# Substitutions in a minibinder against a STAS domain-containing protein

The target is a STAS domain-containing protein from a Leptospiraceae bacterium. The site is a mostly helical surface with a few adjoining loop residues, and the binder, a 94-residue minibinder, faces it with a four-stranded sheet.

Target sequence: MAINNLKVDEFEVETTLNKSVLELKFRGSIHAANPEEFMQPFFDDIINEALSRKLSLKCDFVELEYMNSASIPPLIHLLRQLAENEINGDFIYDSSRKVQTASFRALDVIARKSDYTNVKGV

Starting binder: NSSLSRKEKIERLEKAIDELERILEEGDEDAVFINQVGSGNGLKFILIIVDKDDYLVLEETKSDGKTTIEFKRFKSLKEMIEYLKKLLEKLKSQ

The predicted pose of the binder on its target:
């Protein structure tokens, strides 16, 4: 059964199951004041699916043009959930987007606490 | 939806500092504290992250349609609290 995509205003996440990897492709921009209201339930569903089917996770932020700093806490919680549940999770982002570099550096610090999680600029 | 007033930003930063001082006093090395001070529409927006032994502050400034995010990392919770108190003093002196 396919996991639902997420779409809120110009922000969207496309989910694709590729063998044992659940791929989340982030696009658009996140400007919402309280993005955890839609991000957290969506990520909870992703974690539950990955646990039930023993999947790894790939979060592709390369096409995400912008995310406000309010979007960072839900992503930190996702990284912590992946580590706590021993789910391999790779975040990739476009390191040439200078406006986002600080946000992904913070996520990288958190991700490095676990062998299960990784954040990489491309 | 309007941004927080200067008074509300001061109160939120004060509460965040009080909680961080409690964590420091208790010596809770497993503490997790993630708190946002300010709004996306304000001149300054501060995200405070404590995750065990990692102490991070991200500061978002919006000016003339451009967004700048600065990342600061501290070696200790005490050093982070000292920095936040300096930010608090600046905010109060405006």
């Amino acid at each position: 059964m396919a996991i639902n995509n997420l779409k809120v205003d110009e922000f969207e996440v496309e989910t694709t199951l590729n063998k044992s990897v659940l791929e989340l492709k982030f696009r658009g921009s996140i400007h919402a004041a309280n993005p955890e209201e839609f991000m957290q339930p969506f990520f909870d569903d992703i974690i539950n699916e990955a646990l039930s089917r023993k999947l790894s996770l790939k979060c592709d932020f390369v096409e995400l043009e912008y995310m406000n700093s309010a979007s960072i806490p839900p992503l930190i919680h996702l990284l912590r959930q992946l580590a706590e549940n021993e789910i391999n999770g790779d975040f990739i982002y476009d390191s040439s987007r200078k406006v986002q570099t600080a946000s992904f550096r913070a996520l990288d610090v958190i991700a490095r606490k676990s062998d299960y999680t990784n954040v990489k600029g491309v | 939806n309007s941004s927080l007033s200067r008074k509300e930003k001061i109160e939120r930063l004060e509460k965040a500092i009080d909680e961080l001082e409690r964590i420091l006093e208790e010596g809770d090395e497993d503490a997790v504290f993630i708190n946002q001070v300010g709004s996306g529409n304000g001149l300054k927006f501060i995200l405070i992250i404590v995750d065990k032994d990692d102490y991070l502050v991200l500061e978002e400034t919006k000016s003339d349609g451009k967004t700048t995010i600065e990342f600061k990392r501290f070696k200790s919770l005490k050093e982070m609290i000292e920095y936040l108190k300096k930010l608090l003093e600046k905010l109060k002196s405006q």

All structures and binding outcomes here come from computational prediction, not from measurement. Each trial makes substitutions in the reference, the best design so far, and is compared with it. The starting binder is the first reference.

## Trial 1: E60L + F71Y

E60L + F71Y ranks far worse. In the reference, binder Glu60 on strand 3 hydrogen-bonds to target Tyr66 and Ser69, while Phe71 on strand 4 lies against target Ala102, Arg105 and Ala106. The variant has no reliable placement on the target. Leucine cannot make those hydrogen bonds, and tyrosine may push a hydroxyl into a nonpolar contact, but either could be responsible.

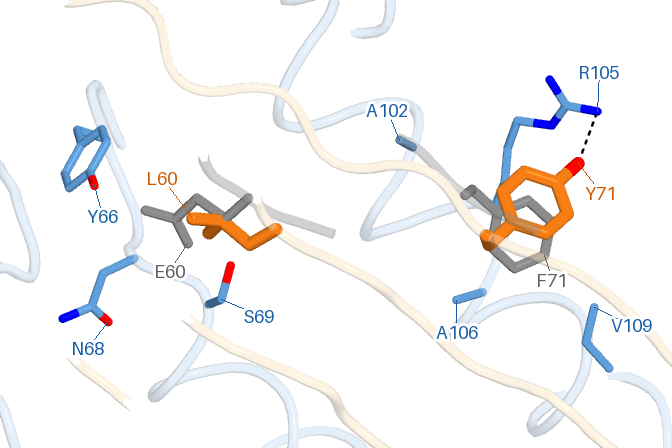
F71Y and E60L near target Tyr66, Ser69, Ala102, Arg105 and Ala106, with old side chains in gray, new ones in orange and target residues in blue. Throughout, dashed lines are the polar contacts of just the one model drawn; the text counts only contacts that most of the models share.

## Trial 2: I34L + L56D

I34L + L56D is computed to be highly unfavorable. Binder Ile34 on strand 1 rests on target Pro73 and Ile76, and Leu56 on strand 3 covers target Ala106 and Val109. After the change, the binding mode is uncertain. Aspartate is the likelier cause, since burying a charge against nonpolar side chains is costly, whereas leucine mainly alters the branching at position 34.

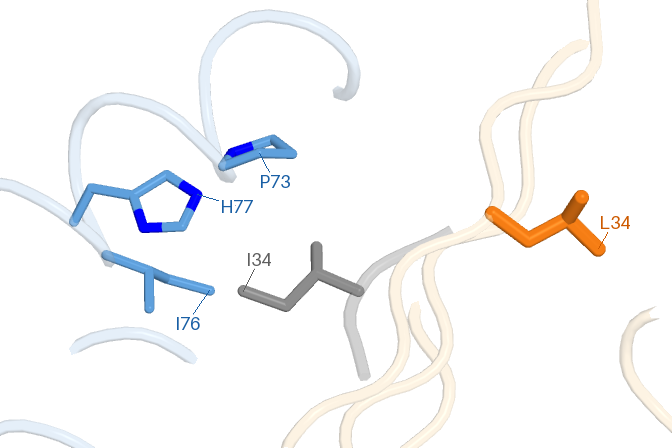
I34L near target Pro73, Ile76 and His77, with the variant laid onto the reference pose.

## Trial 3: I34Y + E60D

I34Y + E60D ranks about level with the reference, which is retained. Binder Tyr34 meets target Pro73 and Ile76 as isoleucine did. The shorter Asp60 gives up the hydrogen bonds to target Tyr66 and Ser69, while the backbone of binder Gly40 gains one to target Asn68. The Glu60 bonds therefore seem dispensable in this setting, although gains may be masking their loss.

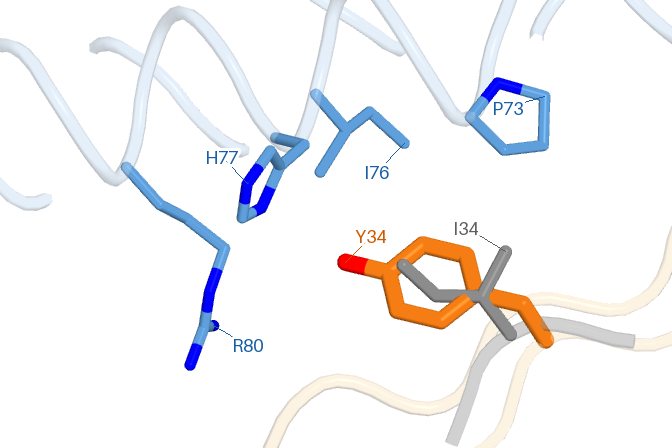
I34Y beside target Pro73, Ile76, His77 and Arg80.

## Trial 4: D51L + E70I

D51L + E70I is predicted to impair binding. Binder Asp51 on strand 2 forms salt bridges with target Arg80 and Lys113, whereas Glu70 on strand 4 only grazes target Ala102. The variant cannot be positioned with confidence. Leaving the target's positive charges without this acidic partner is a plausible cause, though the pair does not isolate it.

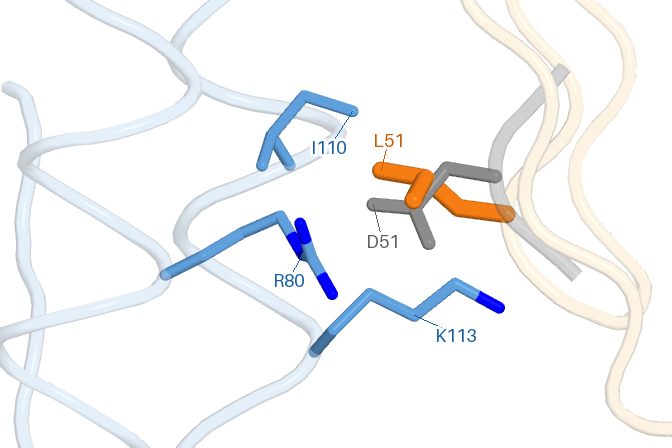
D51L near target Arg80, Ile110 and Lys113.

## Trial 5: L58W

L58W is inferior by the score. Binder Leu58, on strand 3, sits against target Ala106, and with tryptophan there the predicted complex becomes unreliable. An alanine lets a helix approach a sheet closely, so the gap may be too narrow for an indole ring.

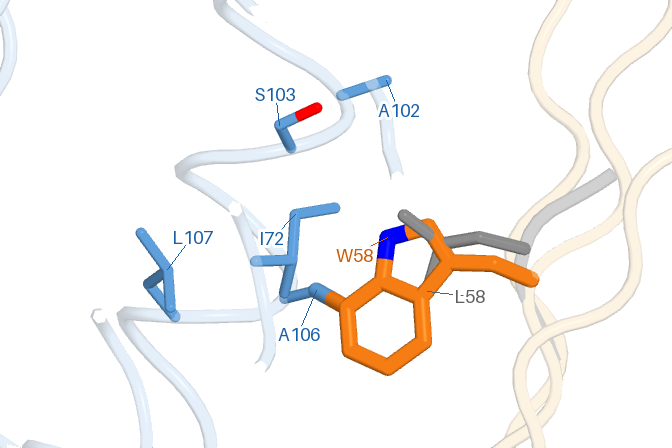
L58W among target Ile72, Ala102, Ser103, Ala106 and Leu107.

## Trial 6: D54M + E70T

D54M + E70T is expected to give a weaker binder. Binder Asp54 on strand 3 touches target Val109 and forms a salt bridge with target Lys113, while Glu70 is peripheral. No dependable pose emerges. Methionine could offer nonpolar contact but cannot pair with a charge, which may explain the decline. However, trial 4 also replaces Glu70, so that loss could contribute to both results.

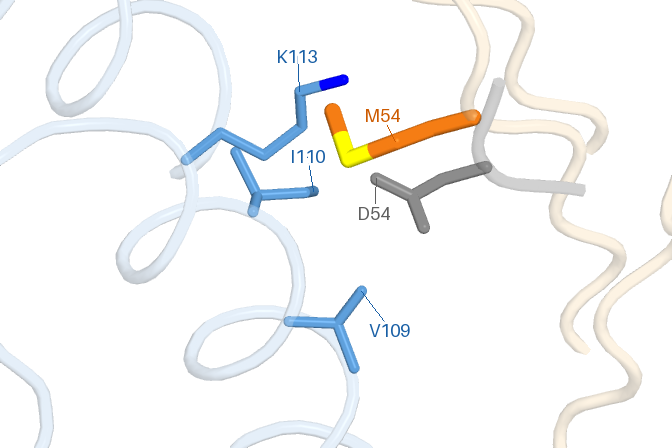
D54M near target Val109, Ile110 and Lys113.

## Trial 7: L58F + K62L

L58F + K62L ranks much worse. Phenylalanine replaces the binder leucine facing target Ala106, and leucine replaces a strand 3 lysine that only brushes target Tyr66. The variant's position on the target is unresolved. Together with L58W, this suggests that aromatic rings fit poorly at position 58, though K62L may add to the penalty.

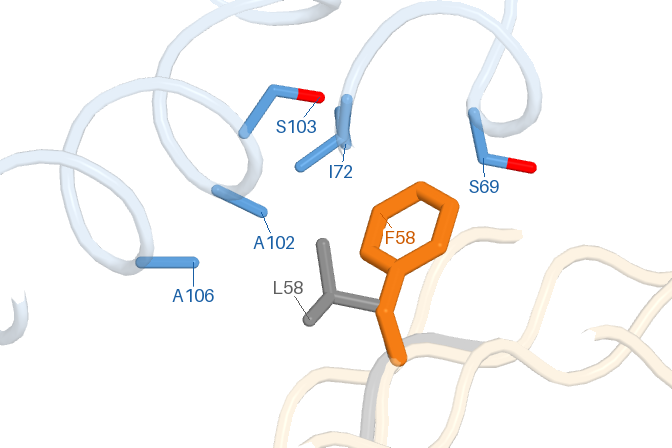
L58F near target Ile72, Ala102, Ser103 and Ala106, with the variant laid onto the reference pose.

## Trial 8: K52Q + R73Q

K52Q + R73Q ranks better and becomes the reference. Binder position 52, in a loop, has only glancing contact with target Lys113 before and after. On strand 4, Arg73 leans on target Val109, which Gln73 hardly reaches. Elsewhere, binder Gln36 gains a hydrogen bond to target Ser69, and Phe45 loses contact with target Ala70.

Both substitutions remove a positive charge facing a site rich in arginine and lysine. Reduced repulsion is a reasonable inference, with neither substitution individually credited.

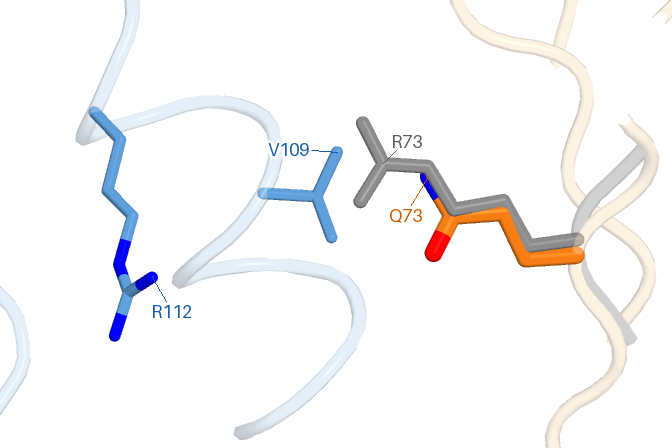
R73Q near target Val109 and Arg112.

## Trial 9: D51S

D51S is predicted to impair binding severely. In the reference, binder Asp51 forms a salt bridge with target Arg80, touches Ile110 and Lys113, and hydrogen-bonds to Lys113 through the backbone. Ser51 manages only a hydrogen bond to Arg80. Other contacts disappear too, including binder Asp53 with target Lys113 and binder Gln36 with target Ser69. Neither serine here nor leucine in trial 4 stands in for aspartate, which points to a need for the negative charge.

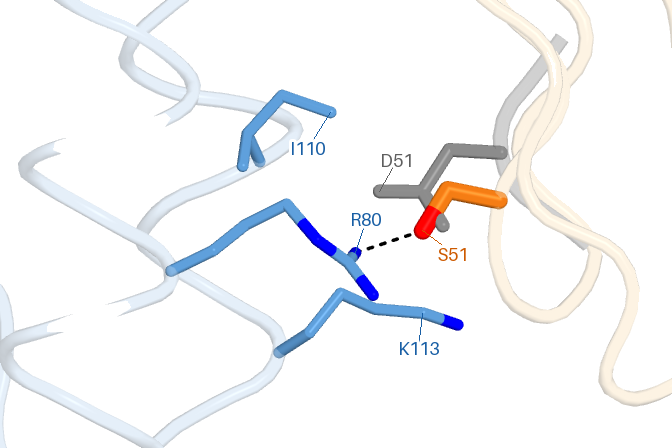
D51S near target Arg80, Ile110 and Lys113.

## Trial 10: F71R

With F71R, the design is expected to be a much weaker binder. Phe71 covers target Ala102, Arg105 and Ala106, but the arginine variant finds no convincing pose. The substitution probably trades nonpolar packing for a partly buried positive charge, made less welcome by target Arg105 nearby.

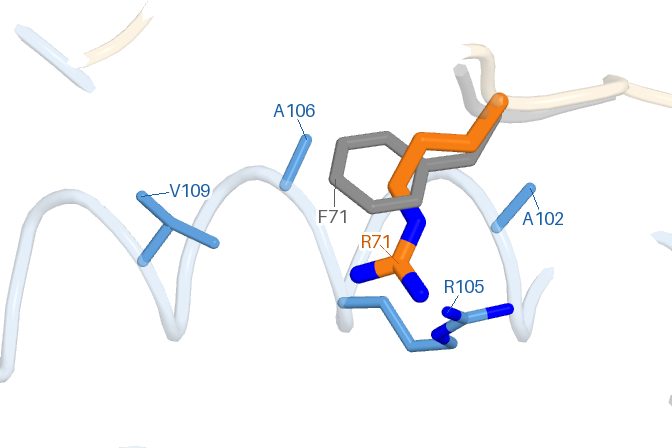
F71R near target Ala102, Arg105, Ala106 and Val109, with the variant laid onto the reference pose.

## Trial 11: L13F

L13F is computed to be favorable and is carried forward. Position 13 lies in the binder's first helix, and neither leucine nor phenylalanine makes lasting contact with the target. The contacts do not explain the gain, though altered packing within the binder is one possibility.

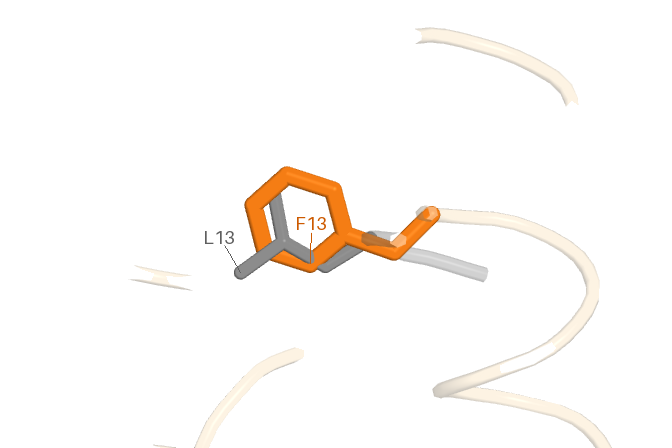
L13F, with no target residue close enough to be drawn.

## Trial 12: L56R

L56R is far inferior by the score. Binder Leu56 lies over target Ala106 and Val109, and arginine leaves the docking uncertain. Both charges have now fared badly here, the negative one as part of trial 2. The likely common cause is loss of a hydrophobic side chain over a hydrophobic patch.

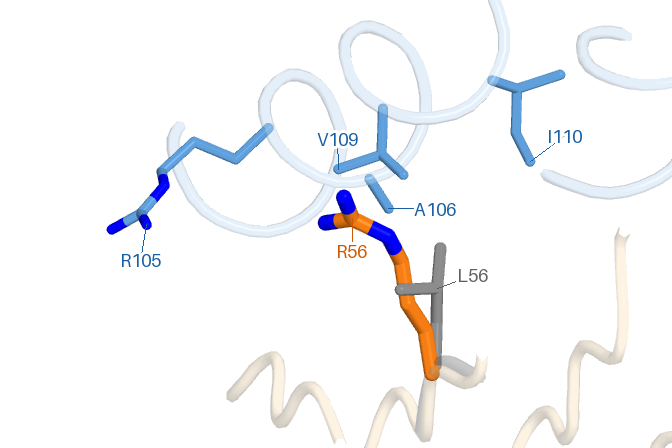
L56R near target Arg105, Ala106, Val109 and Ile110, with the variant laid onto the reference pose.

## Trial 13: I34V + Q52Y

I34V + Q52Y leaves predicted binding essentially unchanged and is not kept. The smaller binder Val34 still touches target Pro73 but no longer reaches Ile76. Tyr52, like glutamine, only skims target Lys113, which gains a salt bridge with binder Asp51 and packing from Asp54. Along with trial 3, this suggests that position 34 tolerates a range of sizes.

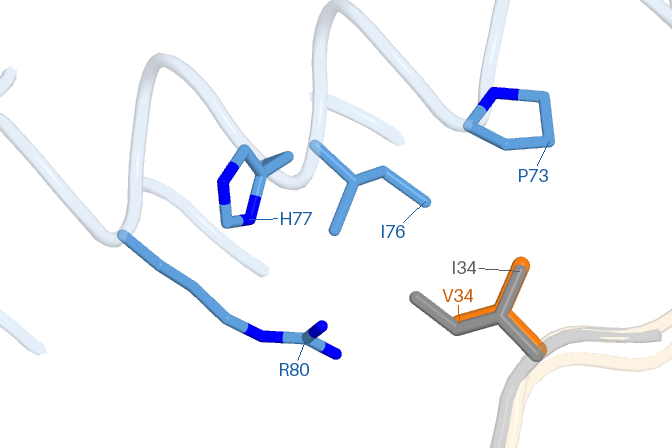
I34V near target Pro73, Ile76, His77 and Arg80.

## Trial 14: I49K + D53A

I49K + D53A is computed to be strongly unfavorable. Binder Ile49 on strand 2 contacts target Ile76, and Asp53 in the following loop forms a salt bridge with target Lys113. Neither replacement holds on to the target. Binder Leu47 also leaves target Ile72 and Pro73, while Ile46 and Ile48 now meet target Ser69 and Ile76, respectively.

Neighbors along a strand point to opposite faces, so this pattern suggests a rearranged interface. Lysine avoiding a nonpolar surface could drive that, although D53A is not ruled out.

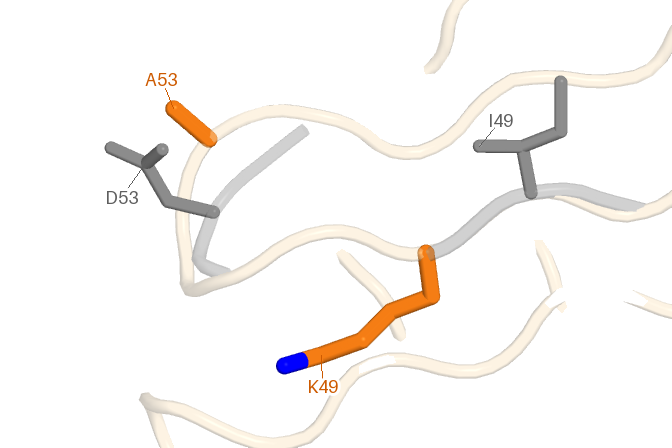
I49K and D53A, with the old binder laid onto the new pose and no target residue close enough to be drawn.

## Trial 15: D53G + I69M

D53G + I69M is predicted to improve binding and gives the new reference. Gly53 forfeits the salt bridge to target Lys113, but that lysine gains a bridge with binder Asp51 and packing from Asp54. On strand 4, binder Met69 keeps isoleucine's contacts with target Ser69 and Ala102 and extends to Val99. Binder Leu58 adds contact with target Ser103.

Methionine's longer, flexible chain may fill the space better, and glycine may ease the turn, but their effects cannot be separated. Asp53 is evidently not essential here, which casts more suspicion on I49K in trial 14.

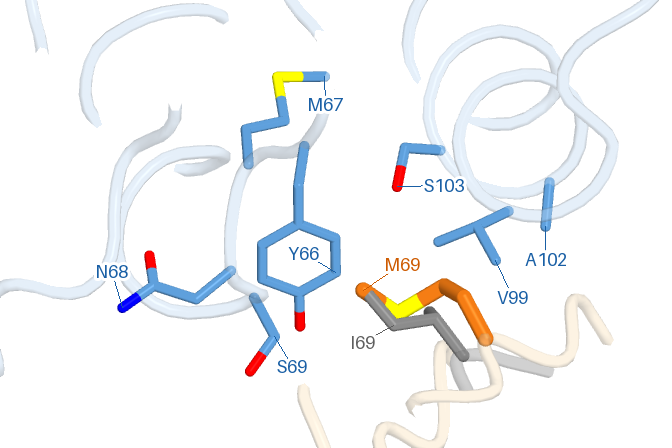
I69M near target Tyr66, Ser69, Val99, Ala102 and Ser103.

## Trial 16: T67I + F71L

T67I + F71L ranks about the same, so the reference stands. On strand 4, binder Ile67 keeps threonine's contact with target Tyr66 and adds Val99, while Leu71 preserves the contacts with target Ala102, Arg105 and Ala106. Binder Met69 gains target Tyr66, but Leu58 loses target Ile72 and Ala106, so the changes may offset each other. Position 71 appears to need nonpolar character more than a ring.

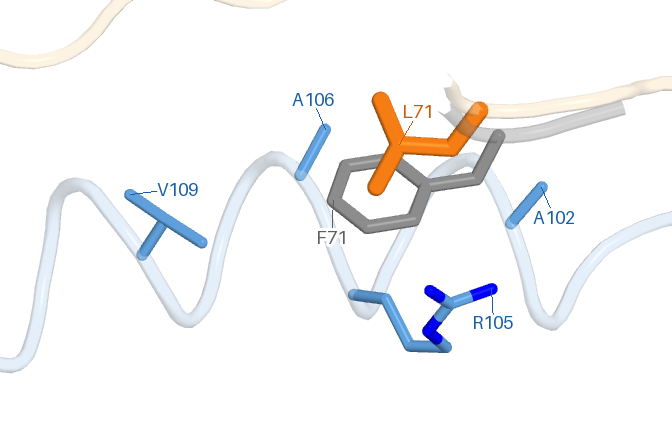
F71L near target Ala102, Arg105, Ala106 and Val109.

## The resulting design

The best design is the one from trial 15, carrying L13F + K52Q + D53G + I69M + R73Q. It ranks far better than the starting binder, and its interface is predicted with confidence.

Final binder: NSSLSRKEKIERFEKAIDELERILEEGDEDAVFINQVGSGNGLKFILIIVDQGDYLVLEETKSDGKTTMEFKQFKSLKEMIEYLKKLLEKLKSQ

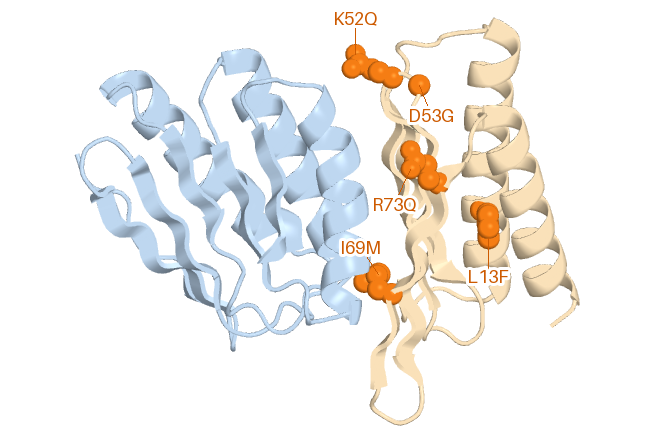
The whole final complex, with the target in pale blue, the binder in pale orange and side chains that differ from the start as orange spheres.

## What this target wants from a binder

The predictions favor a nonpolar sheet face over the target's helices. Binder Ile34, Leu47 and Ile49 cover the patch formed by target Ile72, Pro73 and Ile76, while binder Leu56, Leu58, Met69 and Phe71 cover the stretch from target Val99 to Val109. Leucine suits positions 56 and 58, methionine suits 69, and phenylalanine or leucine suits 71. Position 34 appears more forgiving.

At the basic edge, the predictions favor aspartate at binder position 51, facing target Arg80 and Lys113, and less certainly at 54. Neutral residues at 52 and 73 are favored as a pair. At the other edge, binder Gln36 and Glu60 supply hydrogen bonds to target Ser69, with Glu60 also reaching Tyr66, though aspartate at 60 is tolerated alongside I34Y.

The changes to avoid are loss of the charge at 51, aromatic bulk at 58, and charged side chains at 56, 71 and probably 49.